The target is the stress-induced protein SAM22-like from Senna tora.

Target sequence: MSLNVITVEKEYTLAVPRAKLFKFLTNDLHQPPTPSSNAIHSVQHFGDHKKININVSGGETHSVLGKLEEIDEANFGYKYSVVEAKDFPDKVEKTTHNVKLLEGPNGGTIAKDTVSYFYKGDVPPTDFKAAQDKVHGILKHLDAHLMAN

Starting minibinder: MNTEIRLKWKPVKIRKLGNGYTRYTFMLTIDINGKEFIITADEDVPDDADPDSYAAALALRYAFELLPKVKANQ

Predicted complex (target, then binder):
């Protein structure tokens, strides 16, 4: 049975300069944490997939199991897929993200994220709000972290 | 045939209600397998919440209602 897809375009305005954010998202996020950078709790490797545990406020971690698919350094673009995360939408088997970072106001970033939610069967998923709010929350947390470090 | 749904929106009217909610009128663009539907609908969003997440959920509810009609034309 082939997969069906729902595609949504989201836009986030962040304070961090896009070059700093791009380097973090395409490189640093995928490395073990260092003493000077504790936004990442841990990274575990599962073949070509990684489980990235991101520290958030209150000692909580948000985990994402996924794969970095493509990097376009010239255009500040990257693509990644997710197959498991906390609050992952019900009935969704995977998501793909096509992200492009644009220069935002005051030296910051506008992140455009085109998200595709893949599902099987005739009954589509009905609610992505928790997953979208989690992505937004992670980005706001990373923005604050990168602005302070 | 795979189902492909694309959802877009923009606010066309915003009215603070004074009860902790803001009423957004969204223009929803819903594309199902190349068939485009444009729907204007209201959503009451908490003042401190992200209206984009509410708009996405609203668009998805309309897409779910429209999907059987699109498939019936196959």
């Amino acid at each position: 049975m082939s997969l069906n897809v729902i595609t949504v375009e989201k836009e986030y305005t962040l304070a961090v300069p896009r070059a700093k954010l791009f380097k973090f998202l395409t490189n640093d996020l995928h490395q073990p944490p260092t003493p000077s950078s504790n936004a990442i709790h841990s990274v575990q490797h599962f073949g070509d997939h990684k489980k990235i545990n991101i520290n958030v406020s209150g000692g909580e971690t948000h985990s994402v199991l996924g794969k970095l698919e493509e990097i376009d350094e010239a255009n500040f673009g990257y693509k990644y897929s997710v197959v498991e995360a906390k609050d992952f939408p019900d009935k969704v088997e995977k998501t793909t993200h096509n992200v492009k970072l644009l220069e935002g106001p005051n030296g910051g970033t506008i992140a455009k994220d085109t998200v595709s939610y893949f599902y099987k069967g005739d009954v589509p998923p009905t609610d992505f709000k928790a997953a979208q709010d989690k992505v937004h929350g992670i980005l706001k947390h990373l923005d604050a972290h990168l602005m302070a470090n | 045939m795979n189902t492909e749904i694309r959802l877009k929106w923009k606010p066309v009217k915003i009215r603070k209600l004074g009860n902790g909610y803001t009423r957004y009128t969204f223009m929803l663009t819903i594309d199902i397998n190349g068939k485009e539907f444009i729907i204007t609908a209201d959503e009451d969003v908490p003042d401190d919440a992200d209206p984009d997440s509410y708009a996405a959920a609203l668009a998805l509810r309309y897409a779910f209602e429209l999907l059987p009609k699109v498939k019936a034309n196959q």

Every structure and binding effect described here is computed; none is measured.

## Variant 1

Q: E4K and I5V alter the binder's first strand. E4 rests against target V5, while I5 touches target I6 and makes backbone hydrogen bonds with V5 and T7. True or false: predicted binding stays about equal to that of the start, our running best?

A: False; predicted binding is far worse. No reliable bound structure emerges, so contacts cannot tell us which change is responsible. Both are dropped.

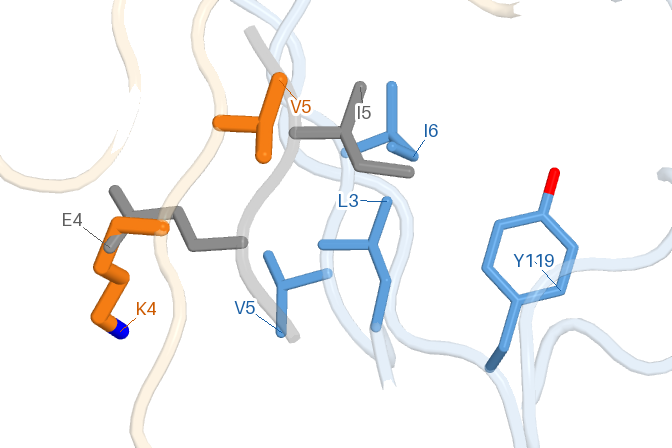
E4K and I5V near target L3, V5 and I6, with old side chains gray, new ones orange and target residues blue. In every panel, a dashed line is a polar contact in that particular model; the text counts only contacts that most of the models share.

## Variant 2

Q: In the binder's helix, S53 touches target K129 and hydrogen-bonds to D133, while K71 grazes target D122. Are S53R and K71N predicted to strengthen or weaken binding?

A: They are predicted to weaken it greatly, leaving no dependable pose. Arginine may be too large for serine's site, though it is not tested alone.

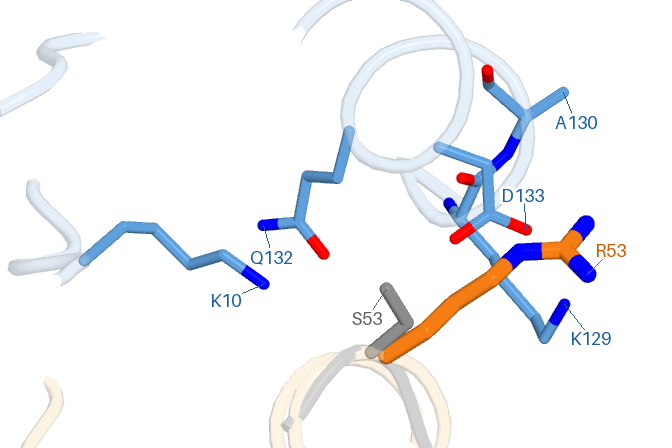
S53R, overlaid on the earlier design's pose, near target K129, Q132 and D133.

## Variant 3

Q: Binder loop residue N2 hydrogen-bonds to target S2, and helix residue L60 lies against target I6, T126 and F128. Should N2E with L60F be avoided?

A: Yes, predicted binding drops. E2 touches target L3, and F60 keeps target I6 but trades T126 and F128 for P125. The ring may shift the fit: binder R6 gains a salt bridge to target E9, while binder D50 loses one to target K10.

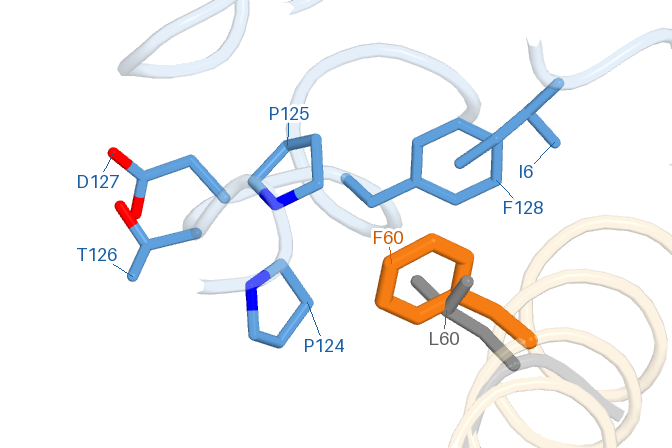
L60F near target I6, P125, T126 and F128.

## Variant 4

Q: Binder T3 contacts target N4 and pairs its backbone with V5; binder I5 continues that pairing and touches target I6. Is T3R with I5M a gain-of-affinity change?

A: No, it reduces predicted affinity. The pairing survives and M5 also reaches target L3, but R3 exchanges target N4 for S2. Losing threonine, which suits strands, may contribute.

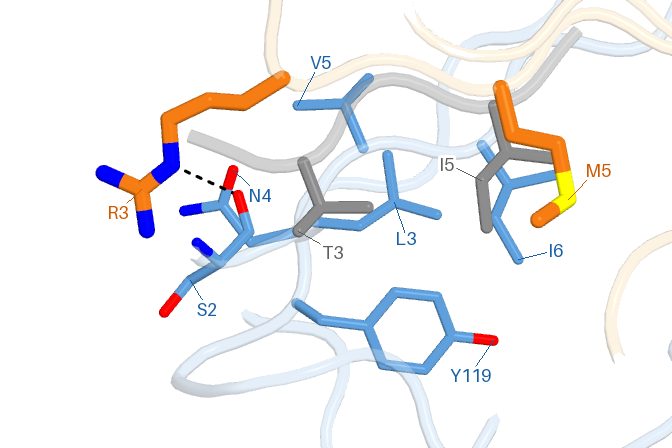
T3R and I5M near target S2, L3, N4 and I6.

## Variant 5

Q: I5Y and L67Y put tyrosines where the binder's strand meets target I6 and its helix meets target P124. Would this variant outcompete the running best?

A: No, it is predicted to lose by a wide margin, and it finds no convincing placement. One or both rings may crowd the interface.

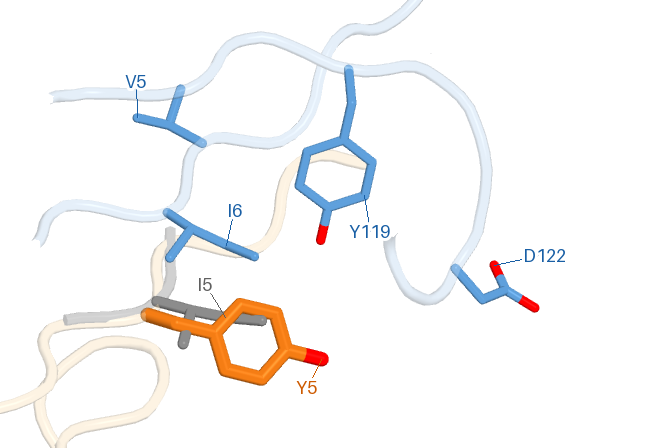
I5Y near target V5, I6, Y119 and D122.

## Variant 6

Q: Binder R6 only brushes target T7, whereas L60 sits against target I6, T126 and F128. How does the R6T, L60N variant bind compared with the running best?

A: It is predicted to bind more weakly. T6 remains peripheral. N60 keeps target F128 and hydrogen-bonds to the T126 backbone but loses I6. One hydrogen bond may not repay the cost of putting an amide on a largely nonpolar patch.

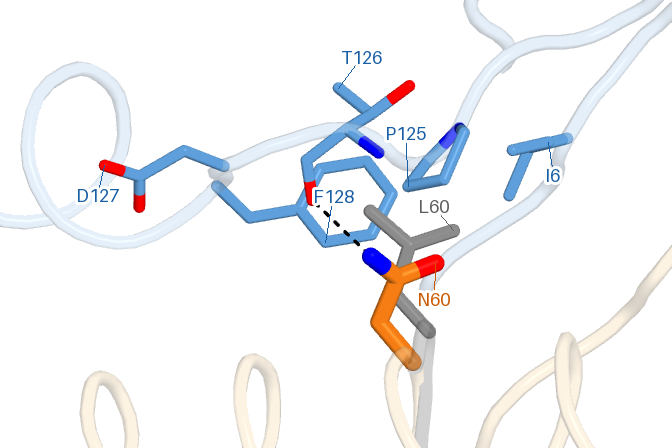
L60N near target I6, T126 and F128.

## Variant 7

Q: T3I changes the strand residue beside target N4 and V5, and D52S a helix residue that hardly reaches target K10 and E11. True or false: this variant and the running best bind about equally?

A: False; modelled binding is much worse, with no trustworthy pose. Isoleucine keeps threonine's branching but lacks its hydroxyl, which may matter, although D52S could also be responsible.

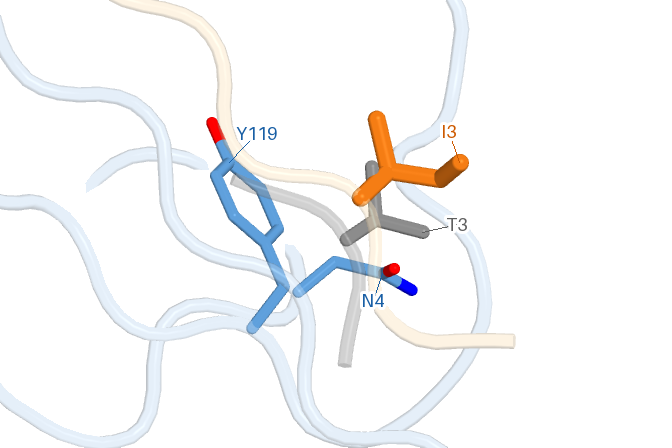
T3I near target N4 and Y119.

## Variant 8

Q: Binder N2 hydrogen-bonds to target S2. Loop residue D50 forms a salt bridge with target K10 and a hydrogen bond with H136, but lies near the like-charged D133. Do N2Q and D50Q strengthen or weaken predicted binding?

A: They weaken predicted binding sharply. Q2 loses its hydrogen bond; Q50 keeps target H136 without the salt bridge. Binder E4 and L60 also lose packing, so the longer side chains may disturb the overall fit.

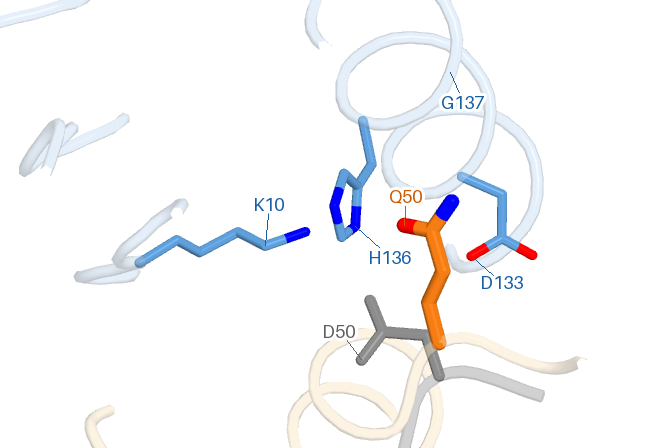
D50Q near target K10, D133 and H136.

## Variant 9

Q: Binder helix residues F64 and L67 both lean on target P124. Should F64I with L67M be avoided?

A: Not necessarily; the prediction is about neutral. Both still touch target P124 and I64 adds T126, while binder L60 loses target I6. The proline seems to accept various nonpolar partners. The start remains the running best.

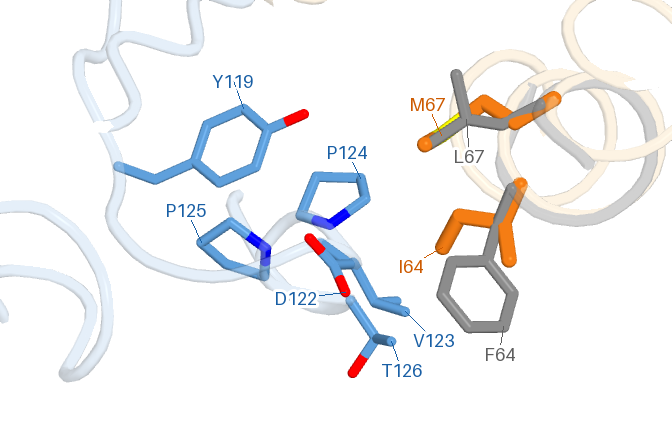
F64I and L67M near target P124 and T126.

## Variant 10

Q: N2S and D50N change the binder loop residues facing target S2 and target K10, D133 and H136, respectively. L60A shortens the residue on target I6, T126 and F128, and F64Y adds a hydroxyl to the ring on target P124. Is this a gain-of-affinity combination?

A: Yes, predicted affinity improves, and all four changes carry forward. Binder S2 hydrogen-bonds to the backbone of target L3, and binder T3 extends the strand pairing to that residue. N50 keeps touching target H136, shedding both the K10 salt bridge and the D133 repulsion. A60 retains only target F128, while Y64 covers target P124 and P125. Longer pairing and less repulsion plausibly help, but no change is isolated.

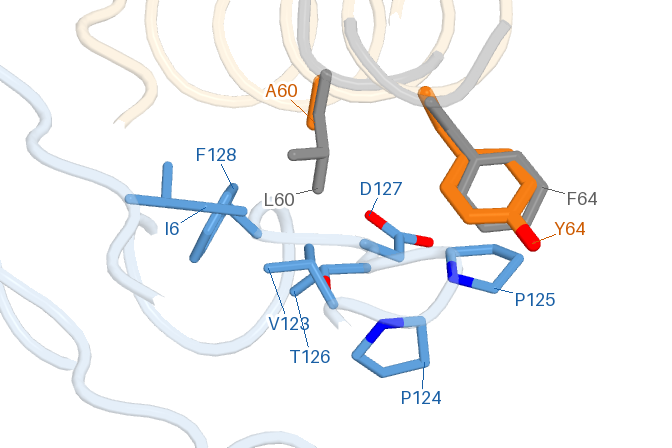
L60A and F64Y near target P124, P125 and F128.

## Variant 11

Q: Binder I5 lies against target I6 within the paired strands, and binder R6 skims target T7. Would the I5Y, R6H variant outcompete the new running best?

A: No, it is expected to lose heavily, and no stable pose is predicted. Tyrosine at position 5 has now fared badly with two different partners, suggesting too little room for its ring.

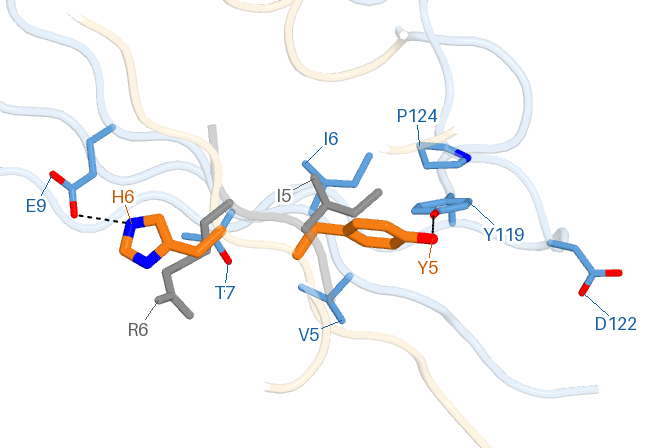
I5Y and R6H near target I6, T7 and E9.

## Variant 12

Q: Binder E4 now touches target L3 and V5. Binder L7 contacts target I6, V8 and F128 and pairs its backbone with T7 and E9. How does binding compare after E4Y and L7H?

A: It is predicted to be far weaker, without a credible complex. Polar histidine may suit leucine's hydrophobic surroundings poorly, though E4Y could contribute.

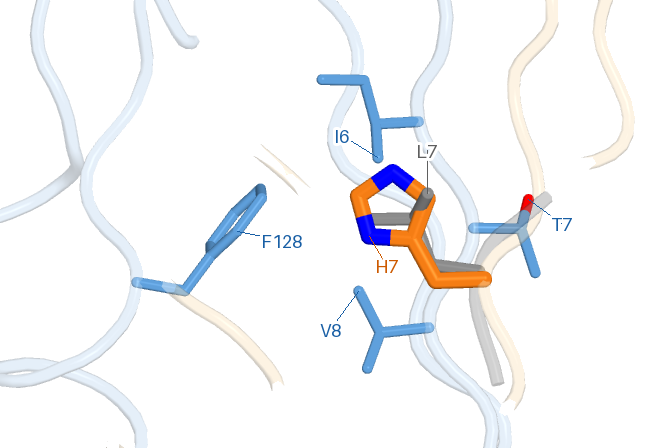
L7H, overlaid on the earlier design's pose, near target I6, V8 and F128.

## Variant 13

Q: On the binder's helix, A56 touches target Q132, and A57 scarcely meets target D127, F128 and K129. True or false: A56L with A57S leaves binding about equal?

A: False; predicted binding is better, and both changes are kept. L56 reaches target V8 and F128, binder S53 picks up target Q132, and S57 stays marginal. Leucine probably fills a hydrophobic gap, although its effect is not separated from serine's.

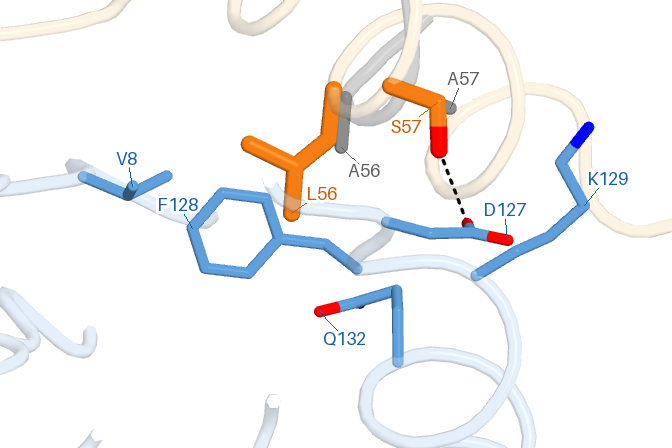
A56L and A57S near target V8, F128, K129 and Q132.

## Variant 14

Q: T3S, E4L and I5L rewrite the binder strand running along target L3 to T7, and L56F enlarges the residue on target V8 and F128. Is binding predicted to strengthen or weaken?

A: It is predicted to weaken greatly, with no reliable pose to inspect. Losing two beta-branched residues may loosen the strand, or phenylalanine may overfill its site; the cause is unresolved.

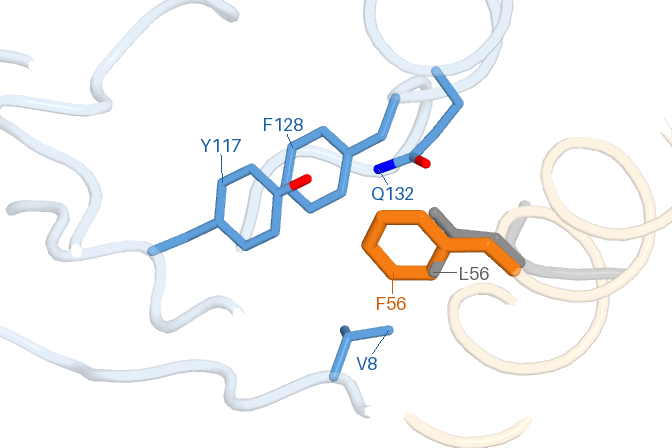
L56F near target V8, Y117, F128 and Q132.

## Variant 15

Q: Neither Y21, on the binder's second strand, nor A49, in a binder loop, makes lasting contact with the target. Should Y21K with A49E be avoided?

A: No, the pair boosts predicted binding and joins the running best. E49 forms a salt bridge with target K129, despite lying near D133, while K21 still makes no consistent contact. The bridge is the likelier explanation, but an indirect effect of Y21K remains possible.

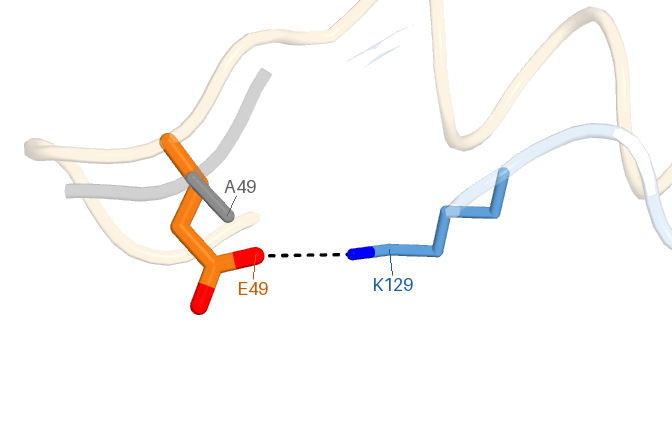
A49E near target K129.

## Variant 16

Q: Binder S2 touches and hydrogen-bonds to target L3, and binder N50 rests on target H136. Is S2E with N50D a gain-of-affinity change?

A: No, computed affinity falls. E2 touches target S2 instead of L3. D50 keeps target H136 but brings negative charge back beside D133 without recovering the K10 salt bridge. Either effect could account for the decline.

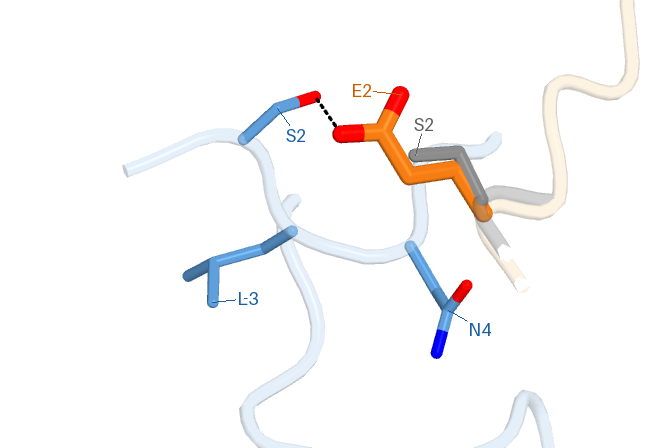
Binder S2E near target S2, L3 and N4.

## Variant 17

Q: E4D shortens the binder side chain on target L3 and V5, and I5T makes the one on target I6 smaller and more polar. Would this variant outcompete the running best?

A: Plausibly not; they are predicted to be evenly matched, and neither change is kept. T5 preserves the backbone pairing and target I6 contact, while D4 keeps only target V5. Binder S2 and T3 lose contacts, perhaps offset by new hydrogen bonds from binder S57 to the backbone of target F128 and K129.

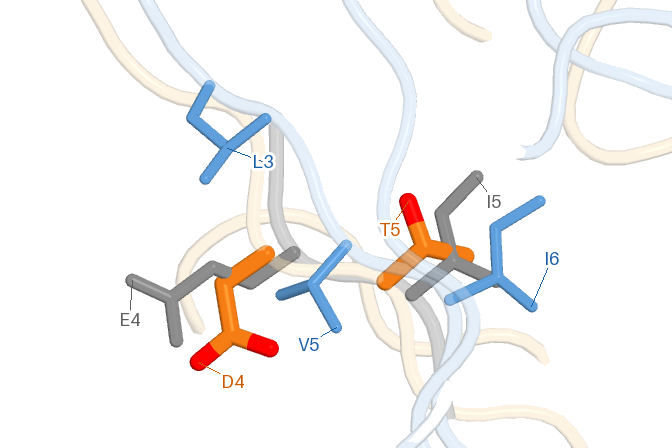
E4D and I5T near target L3, V5 and I6.

## Variant 18

Q: E4Q removes the charge beside target L3 and V5, and N73Q alters a binder helix residue with no regular target contact. How does this variant bind compared with the running best?

A: It is predicted to bind about equally, so the running best stands. Q4 keeps both contacts, and binder M1 gains a backbone hydrogen bond to target S2. Negative charge at position 4 appears dispensable.

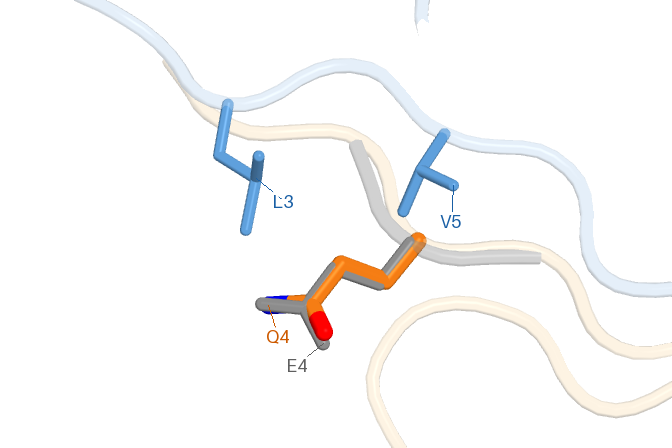
E4Q near target L3 and V5.

## What the target wants

The overall best is variant 15, which carries N2S, Y21K, A49E, D50N, A56L, A57S, L60A and F64Y. It is predicted to bind far better than the start, with a confidently modelled interface.

Final sequence: MSTEIRLKWKPVKIRKLGNGKTRYTFMLTIDINGKEFIITADEDVPDDENPDSYALSLAARYAYELLPKVKANQ

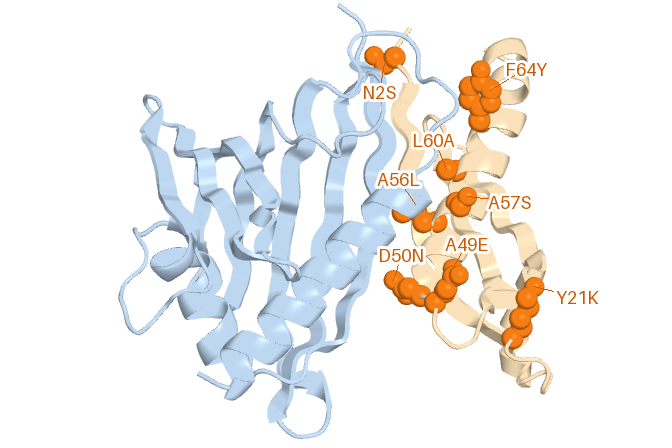
The final complex, with the target pale blue, the binder pale orange and side chains that differ from the start as orange spheres.

The predictions favor a binder strand, positions 3 to 7, paired backbone to backbone with target L3 to E9. They favor serine just before it at 2, threonine at 3, isoleucine at 5 and leucine at 7, against target I6 and V8. Threonine is tolerated at 5, as are aspartate and glutamine in place of glutamate at 4. Binder R6 adds a salt bridge to target E9, and binder W9 covers target V8.

Along the binder's helix, the favored set is a small polar S53 beside target D133, leucine at 56 on target V8 and F128, alanine at 60, and tyrosine at 64 over target P124 and P125. In the preceding loop, it is an acid at 49 for target K129 and neutral asparagine at 50 by target H136.

Because changes come in groups, the warnings are inferences. The predictions disfavor variants with tyrosine at binder position 5, histidine at 7, arginine at 53, phenylalanine at 56 or 60, asparagine at 60, or glutamate or glutamine at 2. They also argue for caution in replacing T3 or otherwise rewriting the paired strand, where changes most often leave no reliable complex.